# Side-chain choices in a minibinder for a GP46 family protein

The target, a GP46 family protein from Chromobacteriaceae: MDAFISPQTRDYDGTQVTSLENAVYLRLTTPRGSLWHDPTLGSRLHLLAREKDVARVRRLGEEYVREALQPLLDDGRALSLEVFGIRLERGFIAVYAQLTDANGNAVPLNAWVPVS

The starting binder, 93 residues long: QSFMFSLFNRAKASGKPDAWKILKNFGKLYQELLDQLSDDQAEQFLRIADKFAAAGGEDWDEFISLVPKSILAKLDPALLEKARKAYEDVINQ

Folding the sequences together gives this model.
Amino acid sequence: MDAFISPQTRDYDGTQVTSLENAVYLRLTTPRGSLWHDPTLGSRLHLLAREKDVARVRRLGEEYVREALQPLLDDGRALSLEVFGIRLERGFIAVYAQLTDANGNAVPLNAWVPVS
Amino acid sequence: QSFMFSLFNRAKASGKPDAWKILKNFGKLYQELLDQLSDDQAEQFLRIADKFAAAGGEDWDEFISLVPKSILAKLDPALLEKARKAYEDVINQ
């Protein structure tokens, strides 16, 4: 299941949208604990592939996205993060998220978490 | 594309400052409706919603008219009305 990143804004907007979007992508797709030099970088989303309870996967998916992206809020690259998970057909879950960057610009995101 | 993904794309295209908040409000109510259904009924509800959106449908009452009465009977009418209003906010931004 692939996540995708919204199209970037141009540099003269004064934002680091491309850099923030790349940071989001890295943090969501890197398994937490997999980087020796930075073991807290990444997400636990990969753990949800084994979970079969749709309601639990939806709740944990939201939590794990927030966990993975919290450092961006802590260091000020993002001002806010909103997340919600929703059930899709055939037991799949989508987690939708929006960050607001340091200039107040929205950086909308999609993430999928498969459930078998 | 799923029903929710089509609404997400609409909210994104609107460019309005409250678009995400309005979408999130509907999404939570929509999920609450799904939570009132059995697994099989939720799958049927989702399939109907996805077909409705794929056909270009936008009217909530038209969508609900496609849902079997046995499914509608399990849904809290107050929650349905809240979801209807939230949906209209997404569509009419």

The site centered on target strands bearing Phe84, Ile86, Tyr96, Pro108 and Trp112, bordered by charged Arg58, Glu82, Arg87, Glu89 and Arg90. Binder helices 1 and 2 covered the strands, while helix 3 met the loop around target Arg87.

All structures and binding outcomes here were computed, and none was measured. Each mutant was built from and compared with the incumbent, the best design so far. Below, residues belong to the binder unless marked as the target's.

## Mutant 1

Combining p.Phe8Ser, p.Tyr30Leu and p.Glu43Asn was predicted to impair binding greatly. Phe8 had rested against target Tyr96, Pro108 and Asn110, Tyr30 against target Ile86, and Glu43 had paired with target Arg87. The mutant could not be placed reliably, perhaps for lack of aromatic surface, and was dropped.

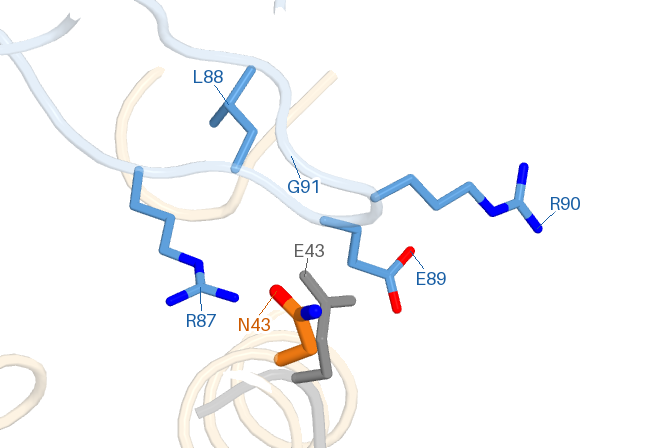
p.Glu43Asn on the earlier pose, with the old side chain gray, the new one orange, and target residues including Arg87, Glu89 and Arg90 blue. Each close-up shows one of several predicted models, with close polar atoms joined by dashes; only those that persist from model to model count as bonds in the text.

## Mutant 2

The pair p.Trp20Asn and p.Ala42Gln was computed to be highly unfavorable. Trp20 in helix 2 had spanned target Phe84, Tyr96, Ala97 and Gln98 and hydrogen-bonded to target Glu82, while Ala42 only grazed target Arg87. No dependable pose emerged, possibly because asparagine cannot cover the area of an indole ring.

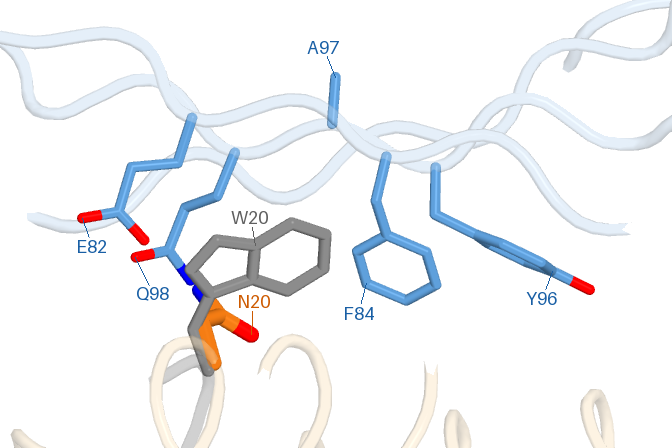
p.Trp20Asn on the earlier pose, beside target Glu82, Phe84 and Tyr96.

## Mutant 3

Together, p.Phe5Gln and p.Leu23Phe were predicted to improve binding, and both were kept. In helix 1, Gln5 replaced ring packing against target Tyr96 with hydrogen bonding and still touched target Trp112. In helix 2, Phe23 retained leucine's contact with target Phe84 and also reached target Tyr96. Tyrosine offers both a ring and a hydroxyl, so it may suit this mixture of partners.

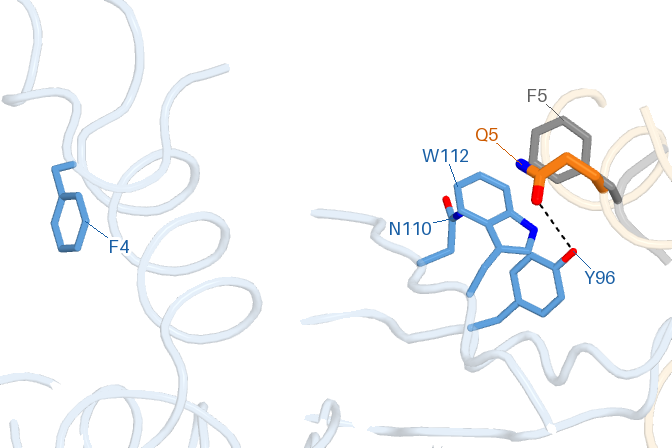
p.Phe5Gln near target Tyr96, Asn110 and Trp112.

## Mutant 4

For p.Phe23Leu with p.Leu34Glu, the predicted effect was strongly negative. Leu23 touched target Phe84 but no longer target Tyr96. Glu34 gained a salt bridge to target Arg58, while Gln31 lost target Ile86 and Arg87. The new charge pair apparently could not compensate.

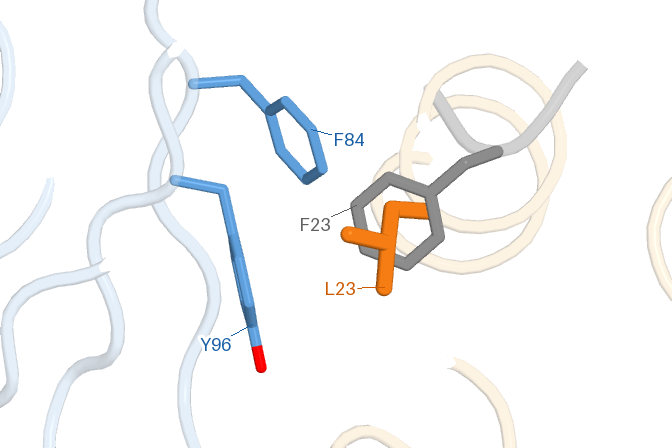
p.Phe23Leu beside target Phe84 and Tyr96.

## Mutant 5

The substitutions p.Phe8Tyr and p.Ala42Asp were computed to be very unfavorable. Tyr8 hydrogen-bonded to the backbone of target Leu109 but gave up target Pro108. Asp42 formed a salt bridge with target Arg87 as Asp39 lost its own, suggesting that the added polar contacts displaced useful ones.

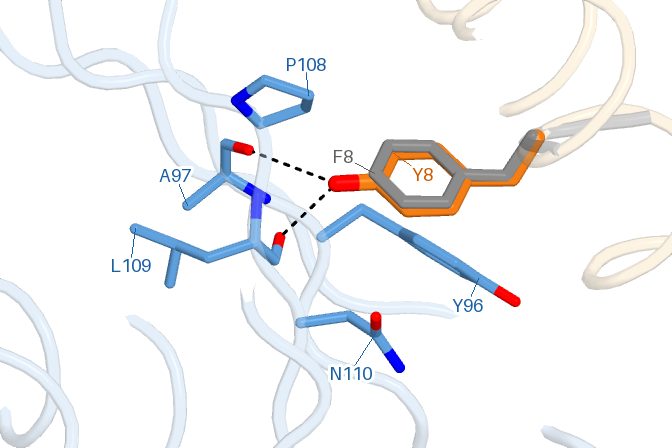
p.Phe8Tyr among target Tyr96, Pro108 and Leu109.

## Mutant 6

The predicted effect of p.Gly27Leu, p.Glu43Asn and p.Gln93Asn was positive, giving a new incumbent. Where glycine in helix 2 had offered almost nothing, Leu27 nestled against target Phe84, Ile86 and Tyr96. Asn43 hydrogen-bonded to target Arg87 in place of a salt bridge, and Asn93 made no lasting contact. Filling a hydrophobic gap plausibly helped, although that substitution was never tested alone.

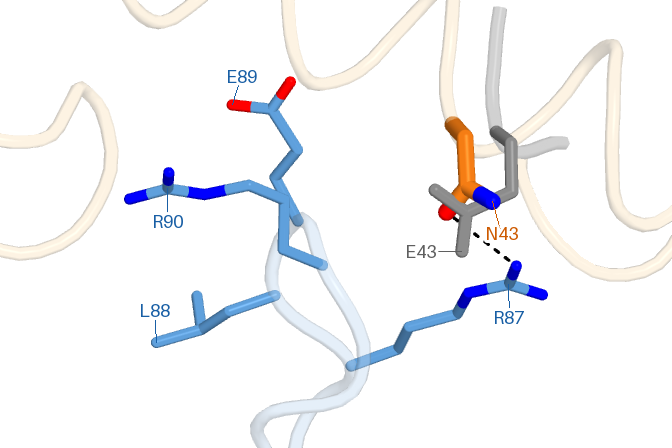
p.Glu43Asn near target Arg87, Glu89 and Arg90.

## Mutant 7

Introducing p.Gln5Trp, p.Tyr30Val and p.Gln31Tyr was predicted to impair binding. Trp5 traded the hydrogen bond to target Tyr96 for contact with target Glu89, Phe92, Ala94 and Trp112. Val30 lost target Ile86, and Tyr31 touched target Arg58 without glutamine's hydrogen bond to it. The binder shifted, perhaps to accommodate the new rings, and Phe8 and Lys12 left target Pro108.

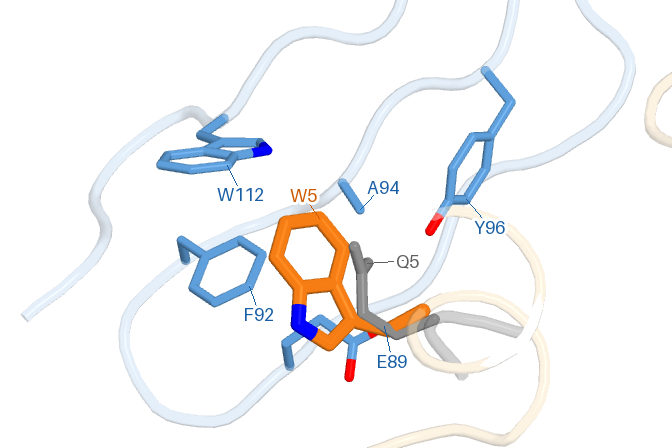
p.Gln5Trp near target Phe92, Tyr96 and Trp112, with the old binder laid onto the new pose.

## Mutant 8

With p.Ile22Ala and p.Gln41Asp, the predicted effect was sharply negative. Neither position, in helices 2 and 3 respectively, held a steady target contact before or after. Elsewhere, Trp20 lost packing with target Glu82, and Lys28 with target Phe84. Direct contacts did not explain the result.

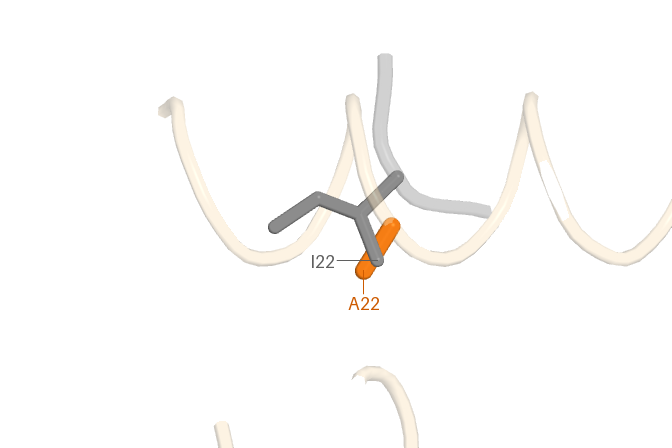
p.Ile22Ala, with no target residue close enough to draw.

## Mutant 9

Pairing p.Met4Gln with p.Leu34Arg was computed to be strongly unfavorable. Met4 had lain against target Ile86 and Tyr96; polar Gln4 left the isoleucine and hydrogen-bonded to target Arg87. Arg34 only brushed target Val54 and Arg58. The pose moved, and helix 1 lost target Pro108 and Leu109, which may have outweighed the contacts gained.

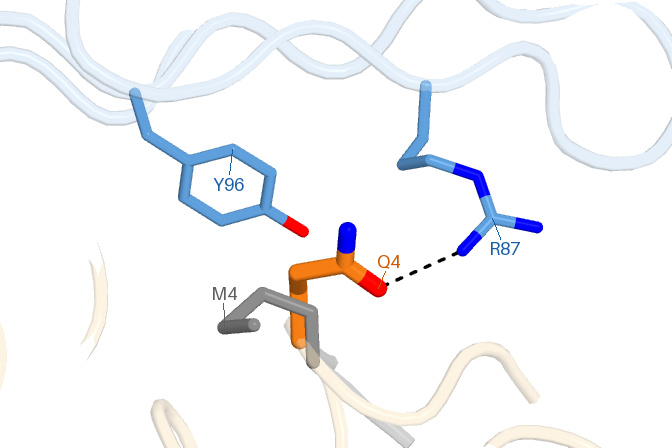
p.Met4Gln near target Arg87 and Tyr96, with the old binder laid onto the new pose.

## Mutant 10

The set p.Ser2Asp, p.Lys12Tyr and p.Asp89Glu was computed to be favorable and was carried forward. Asp2 met target Trp112 more fully than serine had. Tyr12 kept lysine's contact with target Pro108 and added a hydrogen bond to target Gln98, a combination that seemed to suit a ring with a polar tip. Binder Glu89 stayed off the interface, and Trp20 gained target Phe84 while losing its hydrogen bond to target Glu82.

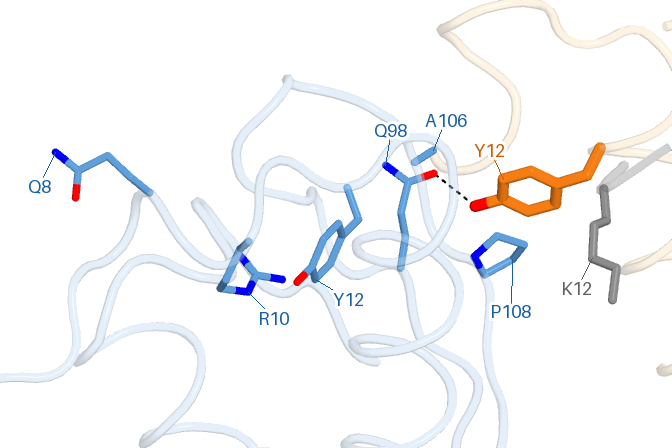
p.Lys12Tyr beside target Gln98, Ala106 and Pro108.

## Mutant 11

The predicted effect of p.Asp2Asn, p.Lys28Asn and p.Asp39Met was negative. Positions 2 and 28 kept their respective partners, target Trp112 and Phe84. In helix 3, however, Met39 lost aspartate's salt bridge and backbone hydrogen bond to target Arg87, a plausible but unisolated cause.

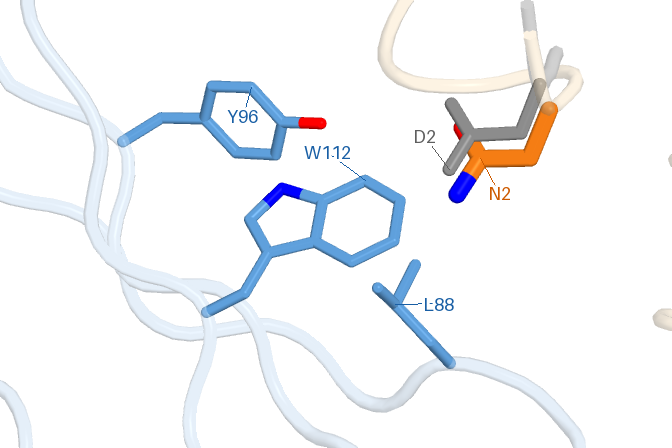
p.Asp2Asn near target Leu88, Tyr96 and Trp112.

## Mutant 12

Jointly, p.Met4Leu, p.Phe8Lys, p.Phe23Ala and p.Asp39Glu were predicted to impair binding severely. Met4, Phe8 and Phe23 had all surrounded target Tyr96, and Asp39 had held target Arg87. The new pose was uncertain, but charged lysine and small alanine probably made poor replacements for the rings.

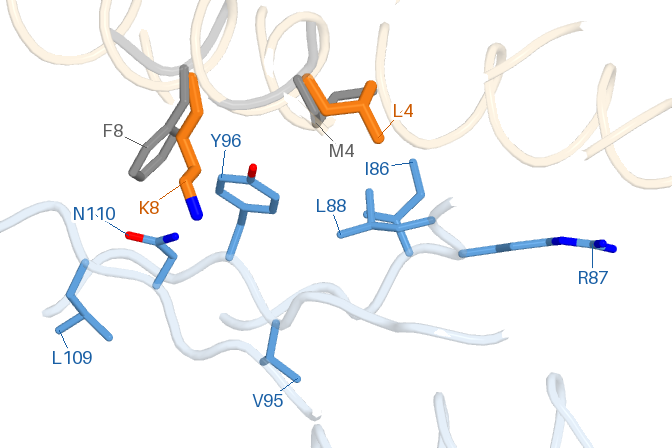
p.Phe8Lys and p.Met4Leu on the earlier pose, near target Ile86, Tyr96 and Leu109.

## Mutant 13

The combination of p.Tyr12Phe, p.Leu34Ile and p.Asp39Asn was computed to be highly unfavorable. It removed the hydroxyl facing target Gln98 and the charge paired with target Arg87, which Leu34 had merely skimmed. No trustworthy pose remained, suggesting that even conservative substitutions can remove important polar groups.

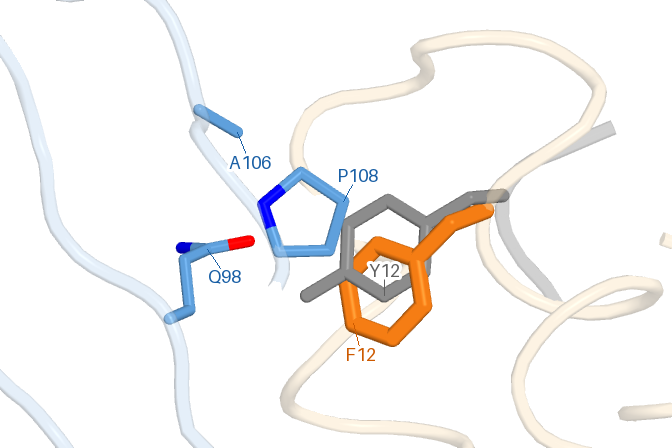
p.Tyr12Phe on the earlier pose, beside target Gln98 and Pro108.

## Mutant 14

Combining p.Tyr30Met, p.Asn43Glu, p.Gln44Glu and p.Phe63Tyr was predicted to improve binding, and this mutant became the incumbent. Glu43 exchanged asparagine's hydrogen bonds for a salt bridge to target Arg90. Met30 scarcely reached tyrosine's former partner, target Ile86, but Gln31 now lay against it. Positions 44 and 63 had no steady target contact. Charge pairing may have helped, as may new contacts from Gln1 to target Trp112 and Met4 to target Leu88.

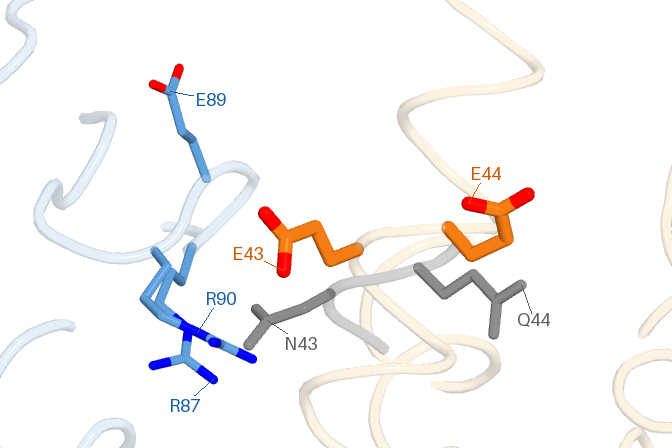
p.Asn43Glu and p.Gln44Glu with target Arg87, Glu89 and Arg90.

## Mutant 15

For p.Lys24Val and p.Glu43Ile, the predicted effect was strongly negative. Lys24 had lain along target Phe84, and Glu43 had paired with target Arg90. The complex could not be modelled with confidence. Isoleucine cannot form that salt bridge, and both replacements are beta-branched, which may have suited the helices poorly.

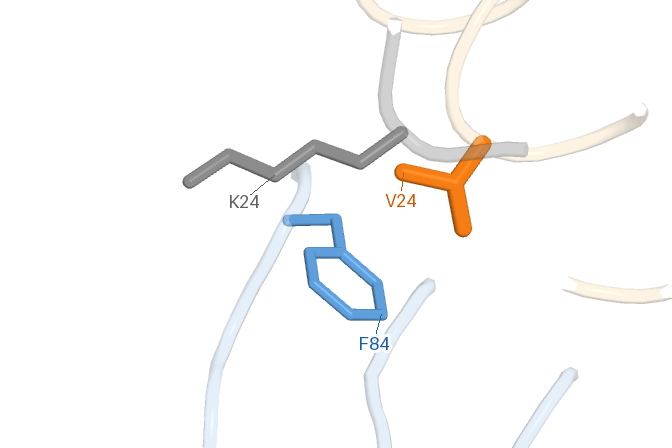
p.Lys24Val beside target Phe84.

## Mutant 16

The substitutions p.Tyr12His, p.Leu27Phe and p.Glu43Ile were predicted to impair binding greatly. No reliable pose was found. Histidine might have fallen short of target Gln98, phenylalanine might have crowded leucine's space among target Phe84, Ile86 and Tyr96, and isoleucine again offered target Arg90 no charge.

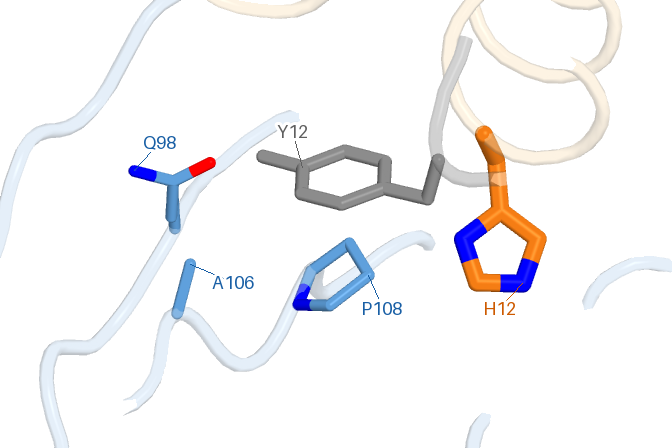
p.Tyr12His near target Gln98, Ala106 and Pro108.

## Mutant 17

Together, p.Phe8Trp, p.Trp20Thr, p.Lys28Phe and p.Gln31Tyr were computed to be very unfavorable. Of tryptophan's broad footprint, Thr20 retained only target Phe84 and Gln98. Trp8 reached target Phe84, Phe28 stayed against it, and Tyr31 hydrogen-bonded to the backbone of target Ile86 instead of to target Arg58. The binder shifted, and Tyr12 lost its hydrogen bond to target Gln98. Added rings elsewhere apparently did not replace Trp20.

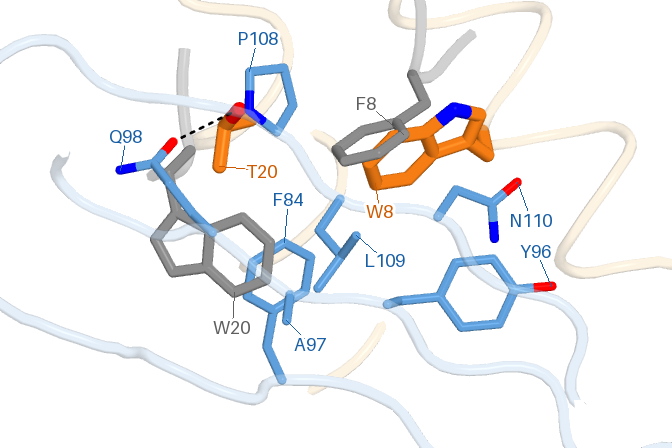
p.Phe8Trp and p.Trp20Thr among target Phe84, Tyr96, Gln98 and Pro108.

## Mutant 18

The predicted effect of p.Tyr12Glu, p.Trp20Gln, p.Lys24Arg and p.Leu27Met was sharply negative. Tyr12 had covered target Gln98 and Pro108, while Trp20, Lys24 and Leu27 had gathered around target Phe84. The mutant's placement was unresolved, possibly because flexible polar chains could not reproduce the rings' flat surfaces.

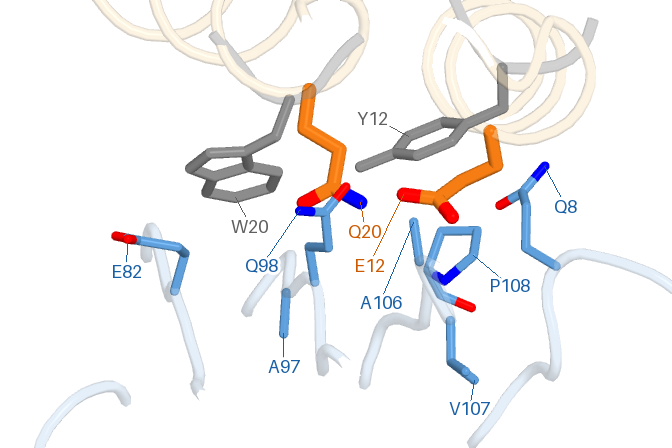
p.Trp20Gln and p.Tyr12Glu on the earlier pose, near target Glu82, Gln98 and Pro108.

## The resulting design

Mutant 14 was the best overall and was predicted to bind far better than the start. It inherited the substitutions of mutants 3, 6 and 10, except that position 43 returned to glutamate.

Its sequence: QDFMQSLFNRAYASGKPDAWKIFKNFLKLMQELLDQLSDDQAEEFLRIADKFAAAGGEDWDEYISLVPKSILAKLDPALLEKARKAYEEVINN

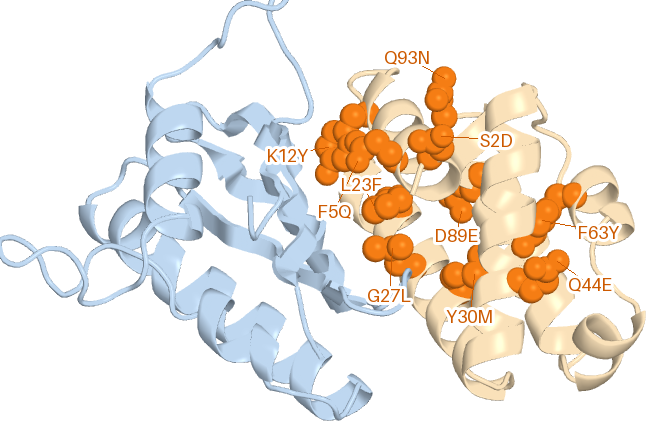
The final complex, with the target pale blue, the binder pale orange, and side chains that differ from the start as orange spheres.

## What this target wants

Substitutions always came in groups, so preferences at single positions remained inferences. The predictions favored a hydrophobic cover over target Phe84, Ile86, Tyr96 and Pro108, built from aromatic Phe8, Trp20 and Phe23 and aliphatic Met4 and Leu27.

Around that core, they favored hydrogen-bonding side chains: Tyr12 for target Gln98, Gln31 for target Arg58, and Gln5, which ended up bonded to target Gln8 and Asn110. On helix 3 they favored acids, with Asp39 facing target Arg87, and Asp40 and Glu43 facing target Arg90, although asparagine also served at position 43.

The predictions argued against replacing Phe8 or Trp20, altering Asp39, putting isoleucine at position 43, or accepting a new contact that pulled helix 1 away from target Pro108.